Biochemist: The target is bacterial holo-[acyl-carrier-protein] synthase: MPIGLGVDIITISRMRDVLETGGKVFMDKVFTPWEQQRAETHPDRVAYLAMTFAAKEAIFKTFGIGWETGVQFKEIEVRDGEHGEPIPVLTGRFAELASGRDVSRVLLSLSYDGDYAVAVATLSK

The starting nanobody, numbered sequentially rather than by an antibody scheme, is: QVQLVESGGGLVQAGGSLRLSCAASGSISSILIMGWYRQAPGKERELVAAISSGGSTDYADSVKGRFTISRDNAKNTVYLQMNSLKPEDTAVYYCNFKFLRYSGGVSEFPDYWGKGTPVTVSS

The two are predicted to dock like this:
């Protein structure tokens, strides 16, 4: 039984702009080393990063929390599953929050088309 | 609607120091990155230094070791300490804040720029 649902959309062009102007500082704020490396092997680097950002935002929204709670983007890492599906790995304070709410499963679905990247996340106990 | 106000520019002799500050006011949302850029006459605007909300920094090669960026989270203020100034540091210095904003459920990264503060380094 799902207990939370979140969705986020970002334009790929906006992600491209912030990657260009924010550079290393933006990359290190938002993406883990694994995600940064994985982006270099994806057919569309910027679309991959946009989808990954949207995934983290969608997960934030399922918990109903904001940045002021002290959790950070890099406490959510989006890995590849065995069949290419996105697998969220929660660490740090975010993992503590999930445990405190008896969250046993976080599911993700990602897609992009044209200039849009979208992520949907669900929580279940 | 965010307003950025720079201060601390001026005329200084080579080898001297200046400290720039930039304070944000208005509808402050989630700040991702604060930075300083400069533009000399006839040249393109270039990054000088940037700092993330988490404290990670980056510097242009030409200023490494001489300039230090820092922030005061409580005041939404970014600083640039400029030491060992050279005539080639002469430029108008601009602060820039990048925010994370949600509009209709869509994530955006709006940029806001200050009006600039001139710095002149005499030889």
């Amino acid at each position: 039984m799902p207990i939370g649902l979140g969705v986020d959309i970002i334009t790929i062009s906006r992600m491209r702009d912030v990657l260009e102007t924010g550079g290393k500082v933006f990359m290190d704020k938002v993406f883990t080393p694994w995600e940064q490396q994985r982006a270099e092997t994806h057919p569309d680097r910027v679309a991959y990063l946009a989808m990954t950002f949207a995934a983290k935002e969608a997960i934030f929204k399922t918990f109903g929390i904001g940045w002021e709670t002290g959790v950070q983007f890099k406490e959510i890492e989006v890995r590849d599953g065995e069949h290419g599906e996105p697998i969220p790995v929660l660490t740090g304070r975010f993992a503590e929050l999930a445990s405190g709410r008896d969250v046993s499963r976080v599911l993700l679905s990602l897609s992009y088309d044209g200039d849009y990247a979208v992520a949907v996340a669900t929580l279940s106990k | 609607q965010v307003q950025l106000v720079e201060s601390g520019g001026g005329l200084v002799q080579a080898g001297g120091s200046l400290r720039l500050s930039c304070a944000a006011s208005g509808s402050i949302s989630s700040i991702l990155i604060m930075g300083w850029y400069r533009q000399a006459p006839g040249k393109e605007r270039e990054l000088v230094a940037a700092i993330s909300s988490g404290g990670s920094t980056d510097y242009a090669d030409s200023v490494k070791g001489r300039f230090t960026i820092s922030r005061d989270n409580a005041k939404n203020t970014v600083y640039l300490q400029m030491n060992s100034l050279k005539p080639e540091d002469t430029a108008v210095y601009y602060c820039n804040f990048k925010f994370l904003r949600y509009s209709g459920g869509v994530s955006e990264f709006p940029d806001y720029w200050g009006k600039g503060t001139p710095v002149t380094v005499s030889s």

Where do they meet?

Structural biologist: Mostly on the target's helices. Its Val18, Val25, Phe26, Phe53, Trp67 and Phe73 offer hydrophobic surface, bordered by charged residues such as Asp8, Arg14, Lys29 and Glu57. All structures and binding effects here are computed, with no experimental measurements behind them.

Biochemist: Each design is compared with the best so far, the template. What about changing Val106 to Asn in the nanobody's CDR3?

Structural biologist: Val106 only grazes the target's Ile9, Ile10 and Arg14. The design ranks much higher and becomes the template. Asn106 also makes little contact, but CDR2 gains hydrogen bonds to the target's Lys24 and Asp28. A polar residue may suit this largely uncovered position.

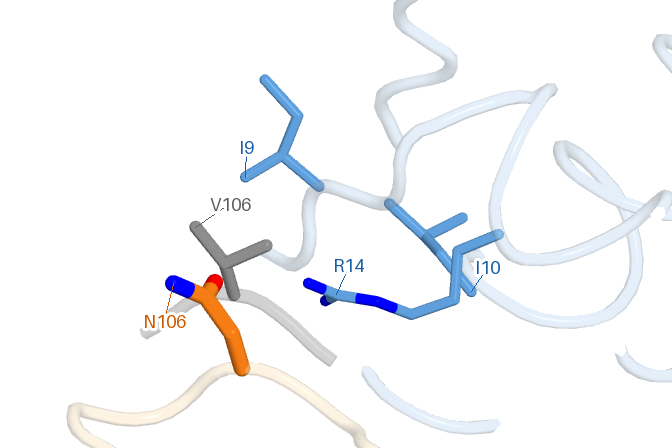
Val106 to Asn near the target's Ile9, Ile10 and Arg14, with the old side chain gray, the new orange and the target blue. In every panel, a dashed line is a polar contact in that particular model; the description keeps to bonds found in a majority of the models.

Biochemist: And Glu108 to Asp?

Structural biologist: In this template Glu108 hardly reaches the target's Arg14. Shortening it is predicted to weaken binding greatly. Asp108 forms a salt bridge with Arg14, while Ser52 leaves the target's Val25; these contacts don't explain so large a drop.

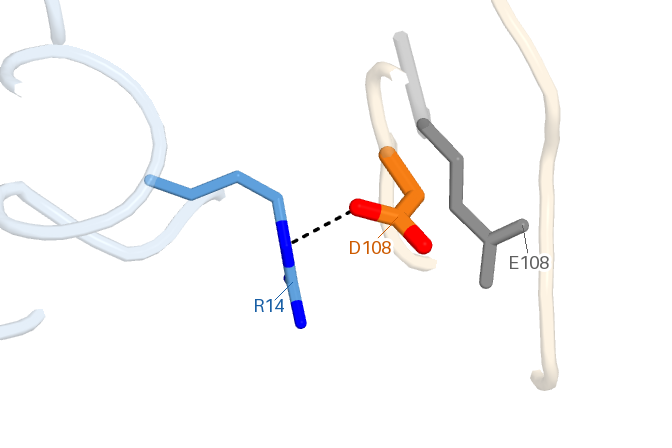
Glu108 to Asp beside the target's Arg14.

Biochemist: What does Phe109 to Leu do?

Structural biologist: Phe109 nestles among the target's Ile10, Arg14, Val18, Phe26 and Phe53. This design ranks far lower. Leu109 keeps most of that packing and hydrogen-bonds to Arg14 through its backbone, but CDR1 and CDR2 lose contacts. Perhaps the smaller side chain seats the nanobody differently.

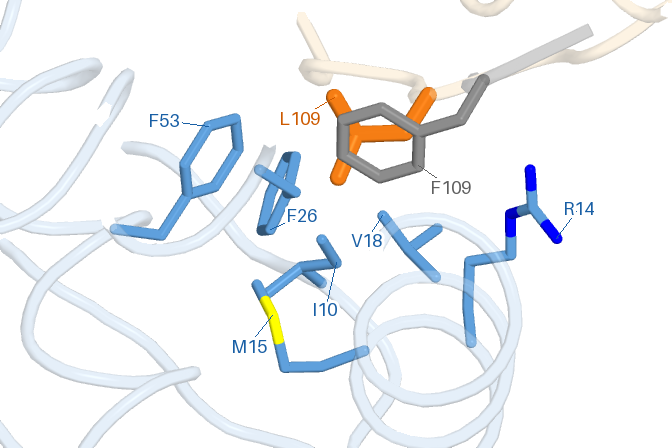
Phe109 to Leu among the target's Ile10, Val18, Phe26 and Phe53.

Biochemist: Suppose Phe109 to Leu comes with Ile33 to Val and Ser52 to Asn.

Structural biologist: Ile33, in CDR1, lies against the target's Gly22, Val25 and Phe26, and Ser52 against Val25. The combination is expected to reduce affinity sharply. The nanobody shifts: Val33 moves to the target's Thr21, Asn52 bonds to Gly22's backbone, and Ser53 releases Lys29. That displacement may be the cost.

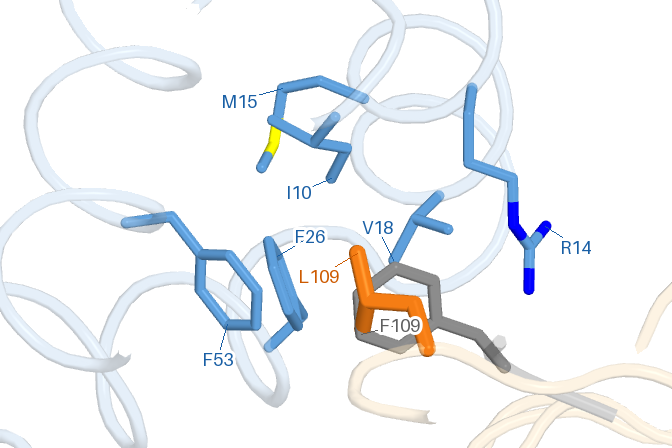
Phe109 to Leu with the target's Arg14, Val18, Phe26 and Phe53.

Biochemist: How about Ser53 to Arg, Leu100 to Gln and Asn106 to Arg?

Structural biologist: Ser53 hydrogen-bonds to the target's Lys29, Leu100 rests on its Trp67 and Phe73, and Asn106 makes little contact. The design ranks much lower, with no reliable placement. Arginine beside lysine, or an amide against aromatic rings, could be responsible.

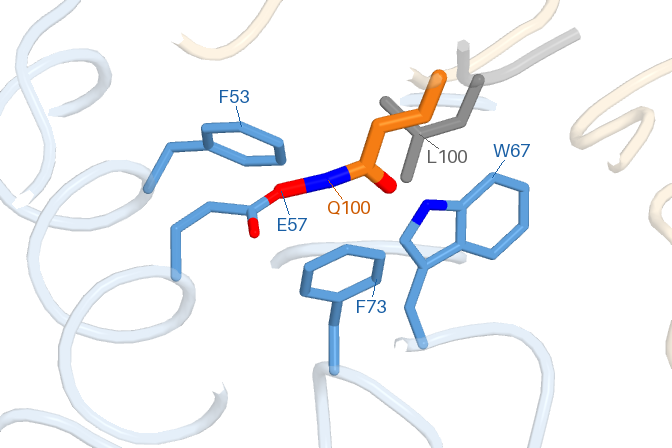
Leu100 to Gln near the target's Trp67 and Phe73.

Biochemist: And Ser53 to Pro, Ser107 to Ala and Phe109 to Arg?

Structural biologist: Ser53 holds the target's Lys29, Ser107 hydrogen-bonds to its Glu57 and Arg14, and Phe109 fills the hydrophobic pocket. Predicted binding weakens greatly, and the complex becomes uncertain. Removing hydroxyls and putting a charge in that pocket are both plausible causes.

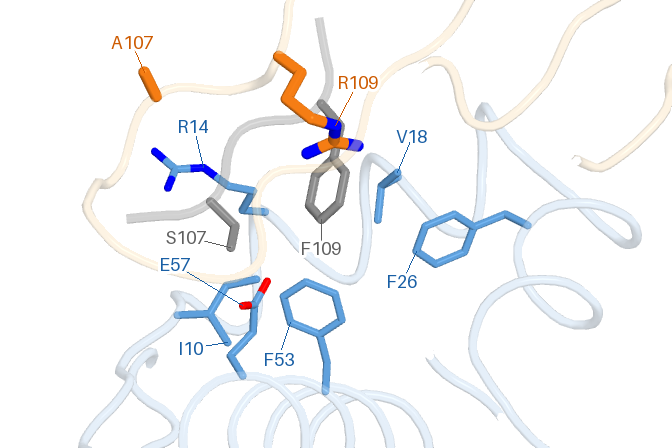
Phe109 to Arg and Ser107 to Ala, overlaid on the template's pose, near the target's Phe26, Phe53 and Glu57.

Biochemist: What about Ser52 to Asn, Lys98 to Ile and Phe109 to Leu?

Structural biologist: Ser52 touches the target's Val25, Lys98 lies on its Val18 and hydrogen-bonds to Thr21, and Phe109 occupies the pocket. This design ranks higher and is the new template. Asn52 bonds to Val25's backbone and reaches Lys29, Ile98 covers Val18 and Thr21 without a charge, and Leu109 stays in the pocket. Since leucine alone ranks lower, its companions probably compensate.

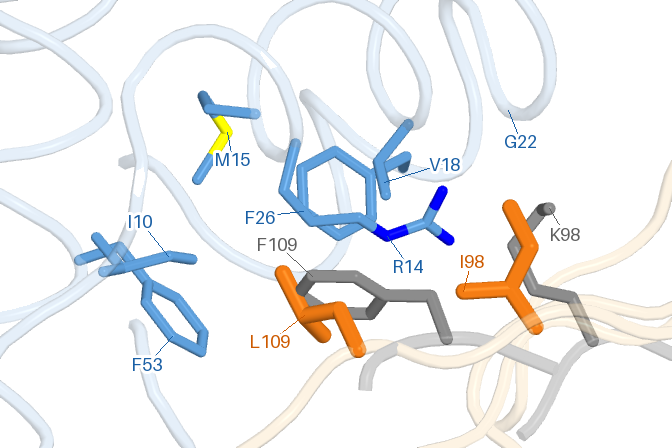
Phe109 to Leu and Lys98 to Ile near the target's Val18, Phe26 and Phe53.

Biochemist: From there, Ile98 to Met, Leu100 to Tyr and Leu109 to Tyr?

Structural biologist: Ile98 covers the target's Val18 and Thr21, Leu100 its Trp67 and Phe73, and Leu109 the pocket. A large reduction in affinity is expected. Met98 reaches the target's Phe26, but both new tyrosines bond to its Glu57, which Tyr102 loses. Tyr109 also gives up Ile10, Val18 and Phe26, so its hydroxyl may draw it away from the hydrophobic surface.

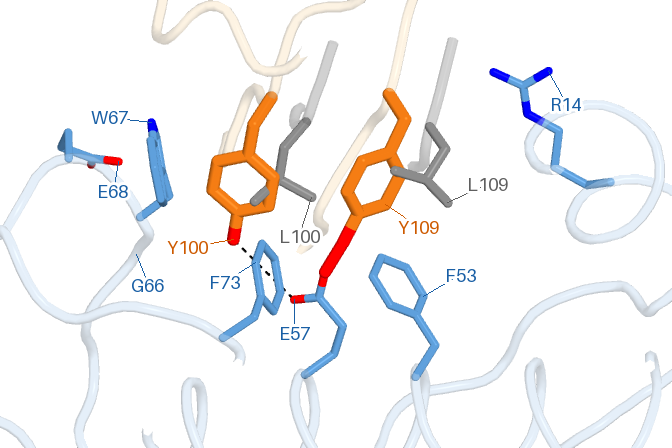
Leu109 to Tyr and Leu100 to Tyr around the target's Phe53, Glu57 and Trp67.

Biochemist: How does Glu108 to Asp fare in this template?

Structural biologist: Glu108 now has no consistent partner. The design ranks about the same, so the template stays. Asp108 merely brushes the target's Arg14. The earlier penalty apparently depends on the surrounding sequence.

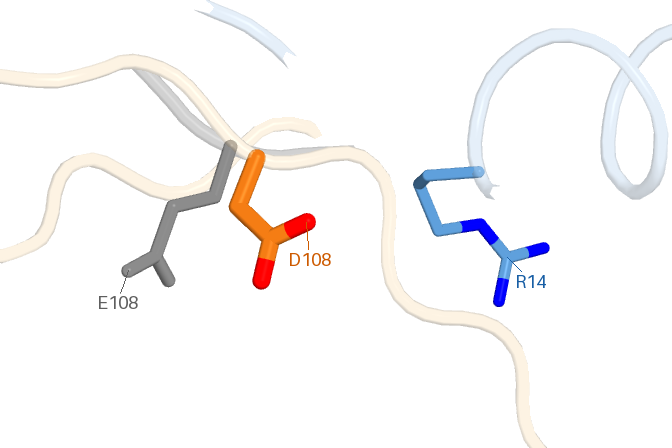
Glu108 to Asp near the target's Arg14.

Biochemist: And Ile33 to Val by itself?

Structural biologist: Ile33 sits on the target's Val25 and Phe26. The change is predicted to strengthen binding and is carried forward. Val33 keeps the same partners, while Leu109 and Asp111 lose their bonds to the target's Arg14. The contacts offer no clear reason for the gain.

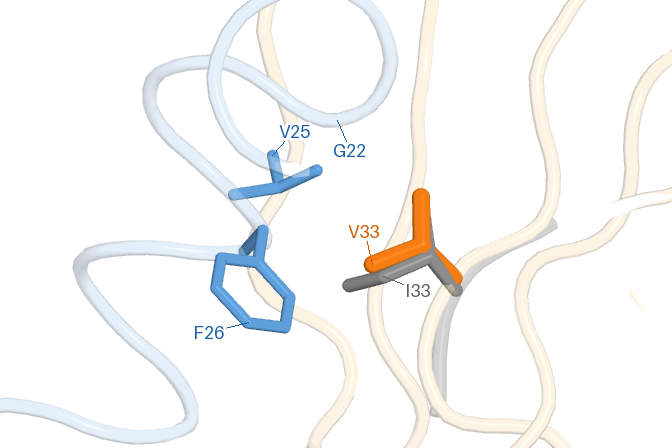
Ile33 to Val beside the target's Val25 and Phe26.

Biochemist: What of Ala50 to Arg, Gly54 to Ser and Ser107 to Val?

Structural biologist: Ala50 touches the target's Val25, Gly54 skims its Lys29, and Ser107 hydrogen-bonds to its Asp8. The design ranks far lower and has no dependable pose. Arginine may crowd Val25, and valine lacks a hydroxyl for Asp8.

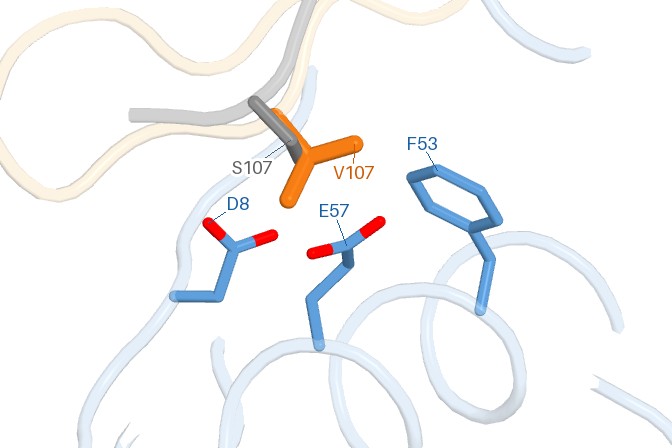
Ser107 to Val, overlaid on the template's pose, near the target's Asp8, Phe53 and Glu57.

Biochemist: Suppose we restore three starting residues: Asn52 to Ser, Ile98 to Lys and Asn106 to Val.

Structural biologist: Asn52 grips the target's Val25 and Lys29, Ile98 covers its Val18 and Thr21, and Asn106 grazes Asp8 and Lys61. Together the reversions are predicted to weaken binding considerably. Ser52 loses the backbone bond, Lys98 returns a charge beside Val18, Val106 stays peripheral, and Leu109 leaves the target's Phe26. That supports the replaced residues as a group.

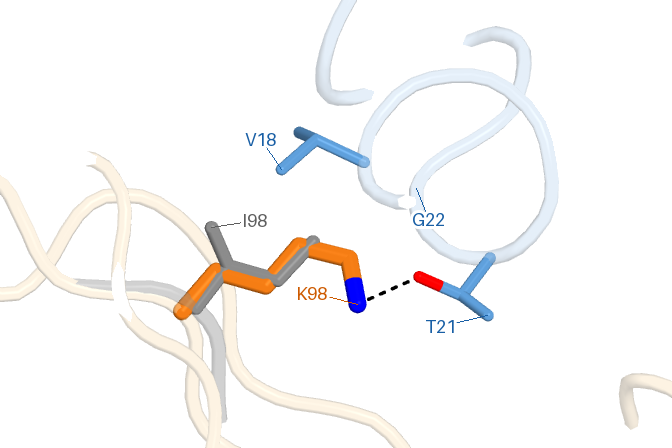
Ile98 to Lys beside the target's Val18, Thr21 and Gly22.

Biochemist: What about Ala50 to Ile, Asn106 to Met and Leu109 to Phe?

Structural biologist: Ala50 meets the target's Val25, Asn106 is at the margin, and Leu109 is in the pocket. This design ranks much lower. Yet all three add packing: Ile50 on the target's Gly22, Met106 on its Ile9 and Tyr116, and Phe109 on Met15. The nanobody's Tyr37 and Asp58 lose packing, so the bulk may pry other parts away.

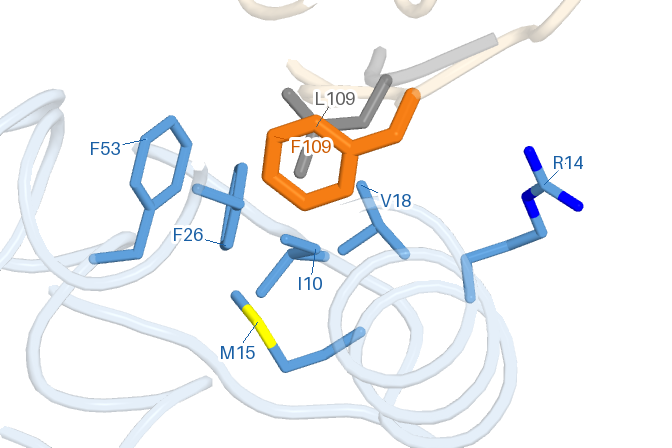
Leu109 to Phe among the target's Met15, Val18, Phe26 and Phe53.

Biochemist: And Gly54 to Leu, in CDR2?

Structural biologist: Gly54 scarcely meets the target's Lys29. Expected affinity is essentially unchanged, and the template stays. Leu54 does lie against Lys29, but covering a flexible lysine probably earns little.

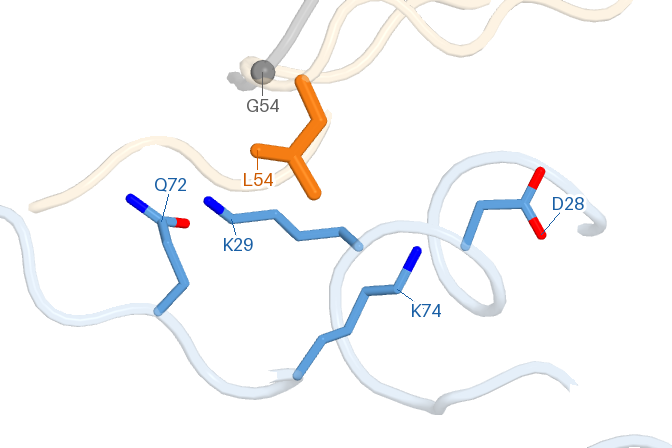
Gly54 to Leu near the target's Asp28 and Lys29.

Biochemist: What if Gly54 to Leu comes with Ser56 to Asp and Tyr102 to Arg?

Structural biologist: Gly54 and Ser56 only skim the target's Lys29 and Val25, while Tyr102 hydrogen-bonds to its Glu57. The set is expected to enhance affinity and becomes the template. Arg102 forms a salt bridge with Glu57 and lies against the target's Phe60 and Trp67. Leu54 covers Lys29, and Asp56 sits near the target's like-charged Asp28. Arginine seems the likeliest contributor, though it is never changed alone.

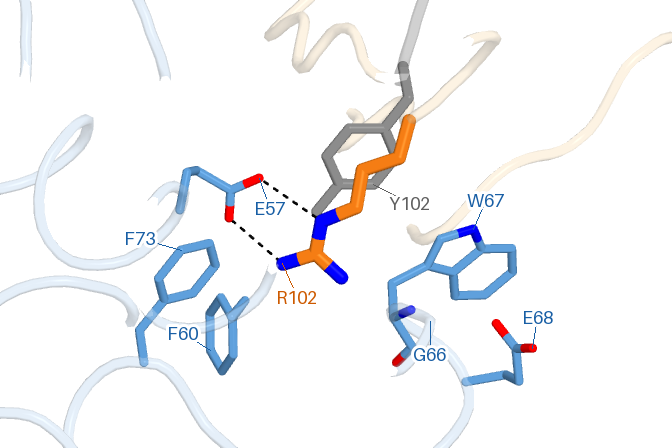
Tyr102 to Arg with the target's Glu57, Phe60 and Trp67.

Biochemist: Then Asn52 to Glu, Leu54 to Asn and Leu109 to Phe?

Structural biologist: Asn52 bonds to the backbone of the target's Val25, Leu54 covers its Lys29, and Leu109 contacts Val18, Phe26 and Phe53. The design ranks far lower, with no trustworthy arrangement. One possible cause is that glutamate cannot donate a hydrogen bond as asparagine can.

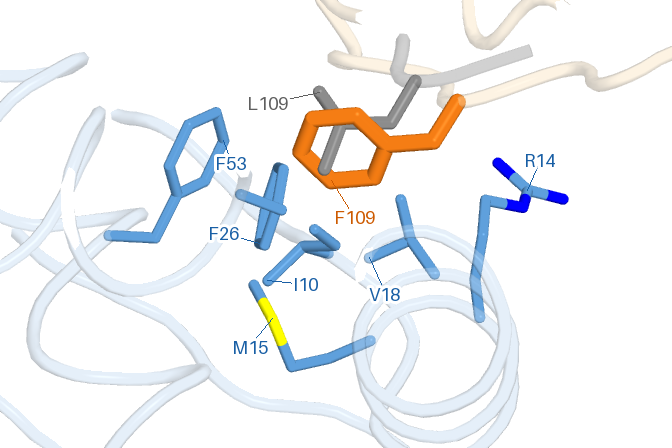
Leu109 to Phe near the target's Val18, Phe26 and Phe53.

Biochemist: How about Asn52 to Arg, Asp58 to Glu and Asn96 to Tyr?

Structural biologist: Asn52 lies on the target's Val25 and Lys29, Asp58 on its Lys24, and Asn96 on Thr21. Binding is predicted to weaken sharply, and the placement is unresolved. All three replacements are larger and may not fit.

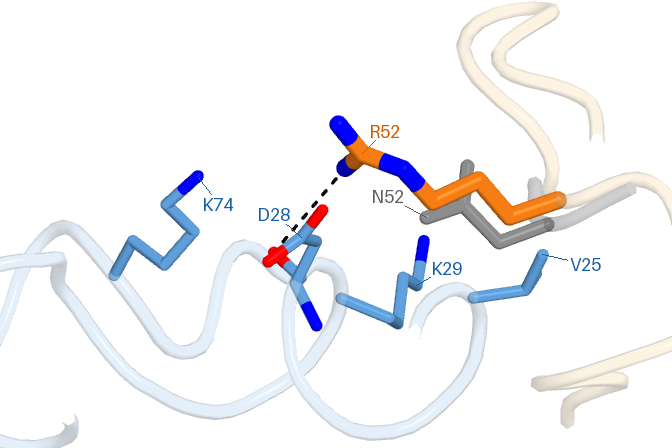
Asn52 to Arg near the target's Val25, Asp28 and Lys29.

Biochemist: And Leu32 to Val, Asp56 to Gly and Asp58 to Gly?

Structural biologist: Leu32 touches the target's Lys29, Asp56 is near its Asp28, and Asp58 meets Lys24. This design ranks much lower, without a convincing pose. Lost packing and a floppier CDR2 could outweigh any relief from charge repulsion.

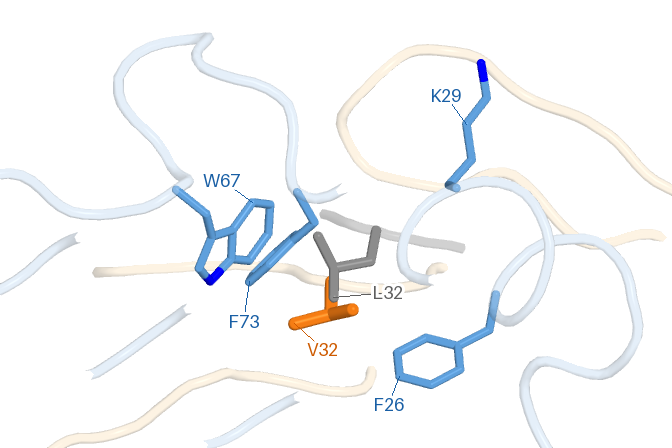
Leu32 to Val near the target's Phe26, Lys29 and Trp67.

Biochemist: Which design is best overall?

Structural biologist: The one with Val33, Asn52, Leu54, Asp56, Ile98, Arg102, Asn106 and Leu109. It ranks far higher than the start, and its modelled interface is confident: QVQLVESGGGLVQAGGSLRLSCAASGSISSILVMGWYRQAPGKERELVAAINSLGDTDYADSVKGRFTISRDNAKNTVYLQMNSLKPEDTAVYYCNFIFLRRSGGNSELPDYWGKGTPVTVSS

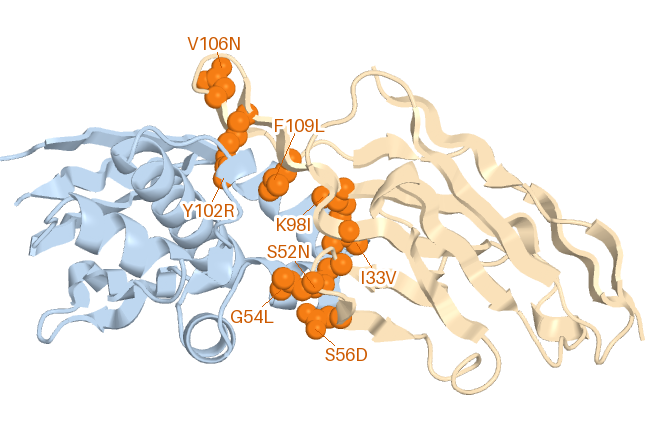
The final complex, target pale blue and nanobody pale orange, with side chains that differ from the start as orange spheres.

Biochemist: So what does this target want from a binder?

Structural biologist: The predictions favor modest hydrophobic side chains at the center: Val33 on the target's Val25 and Phe26, Ile98 on its Val18 and Thr21, Leu100 on Phe73, and Leu109 in the pocket of Val18, Phe26 and Phe53. That last leucine is favored only alongside Asn52 and Ile98.

Around them, the predictions favor matched polar groups: Asn52 for the backbone of the target's Val25, Ser53 for its Lys29, Ser107 for Asp8 and Glu57, and Arg102 for Glu57 and the neighboring rings. The peripheral position 106 prefers asparagine to valine.

They argue against charged or polar groups at 100 and 109, bulk at 50 and 52, and losing the serines at 53 and 107, although those warnings come from combined changes. An extra contact alone is no reason to expect higher affinity.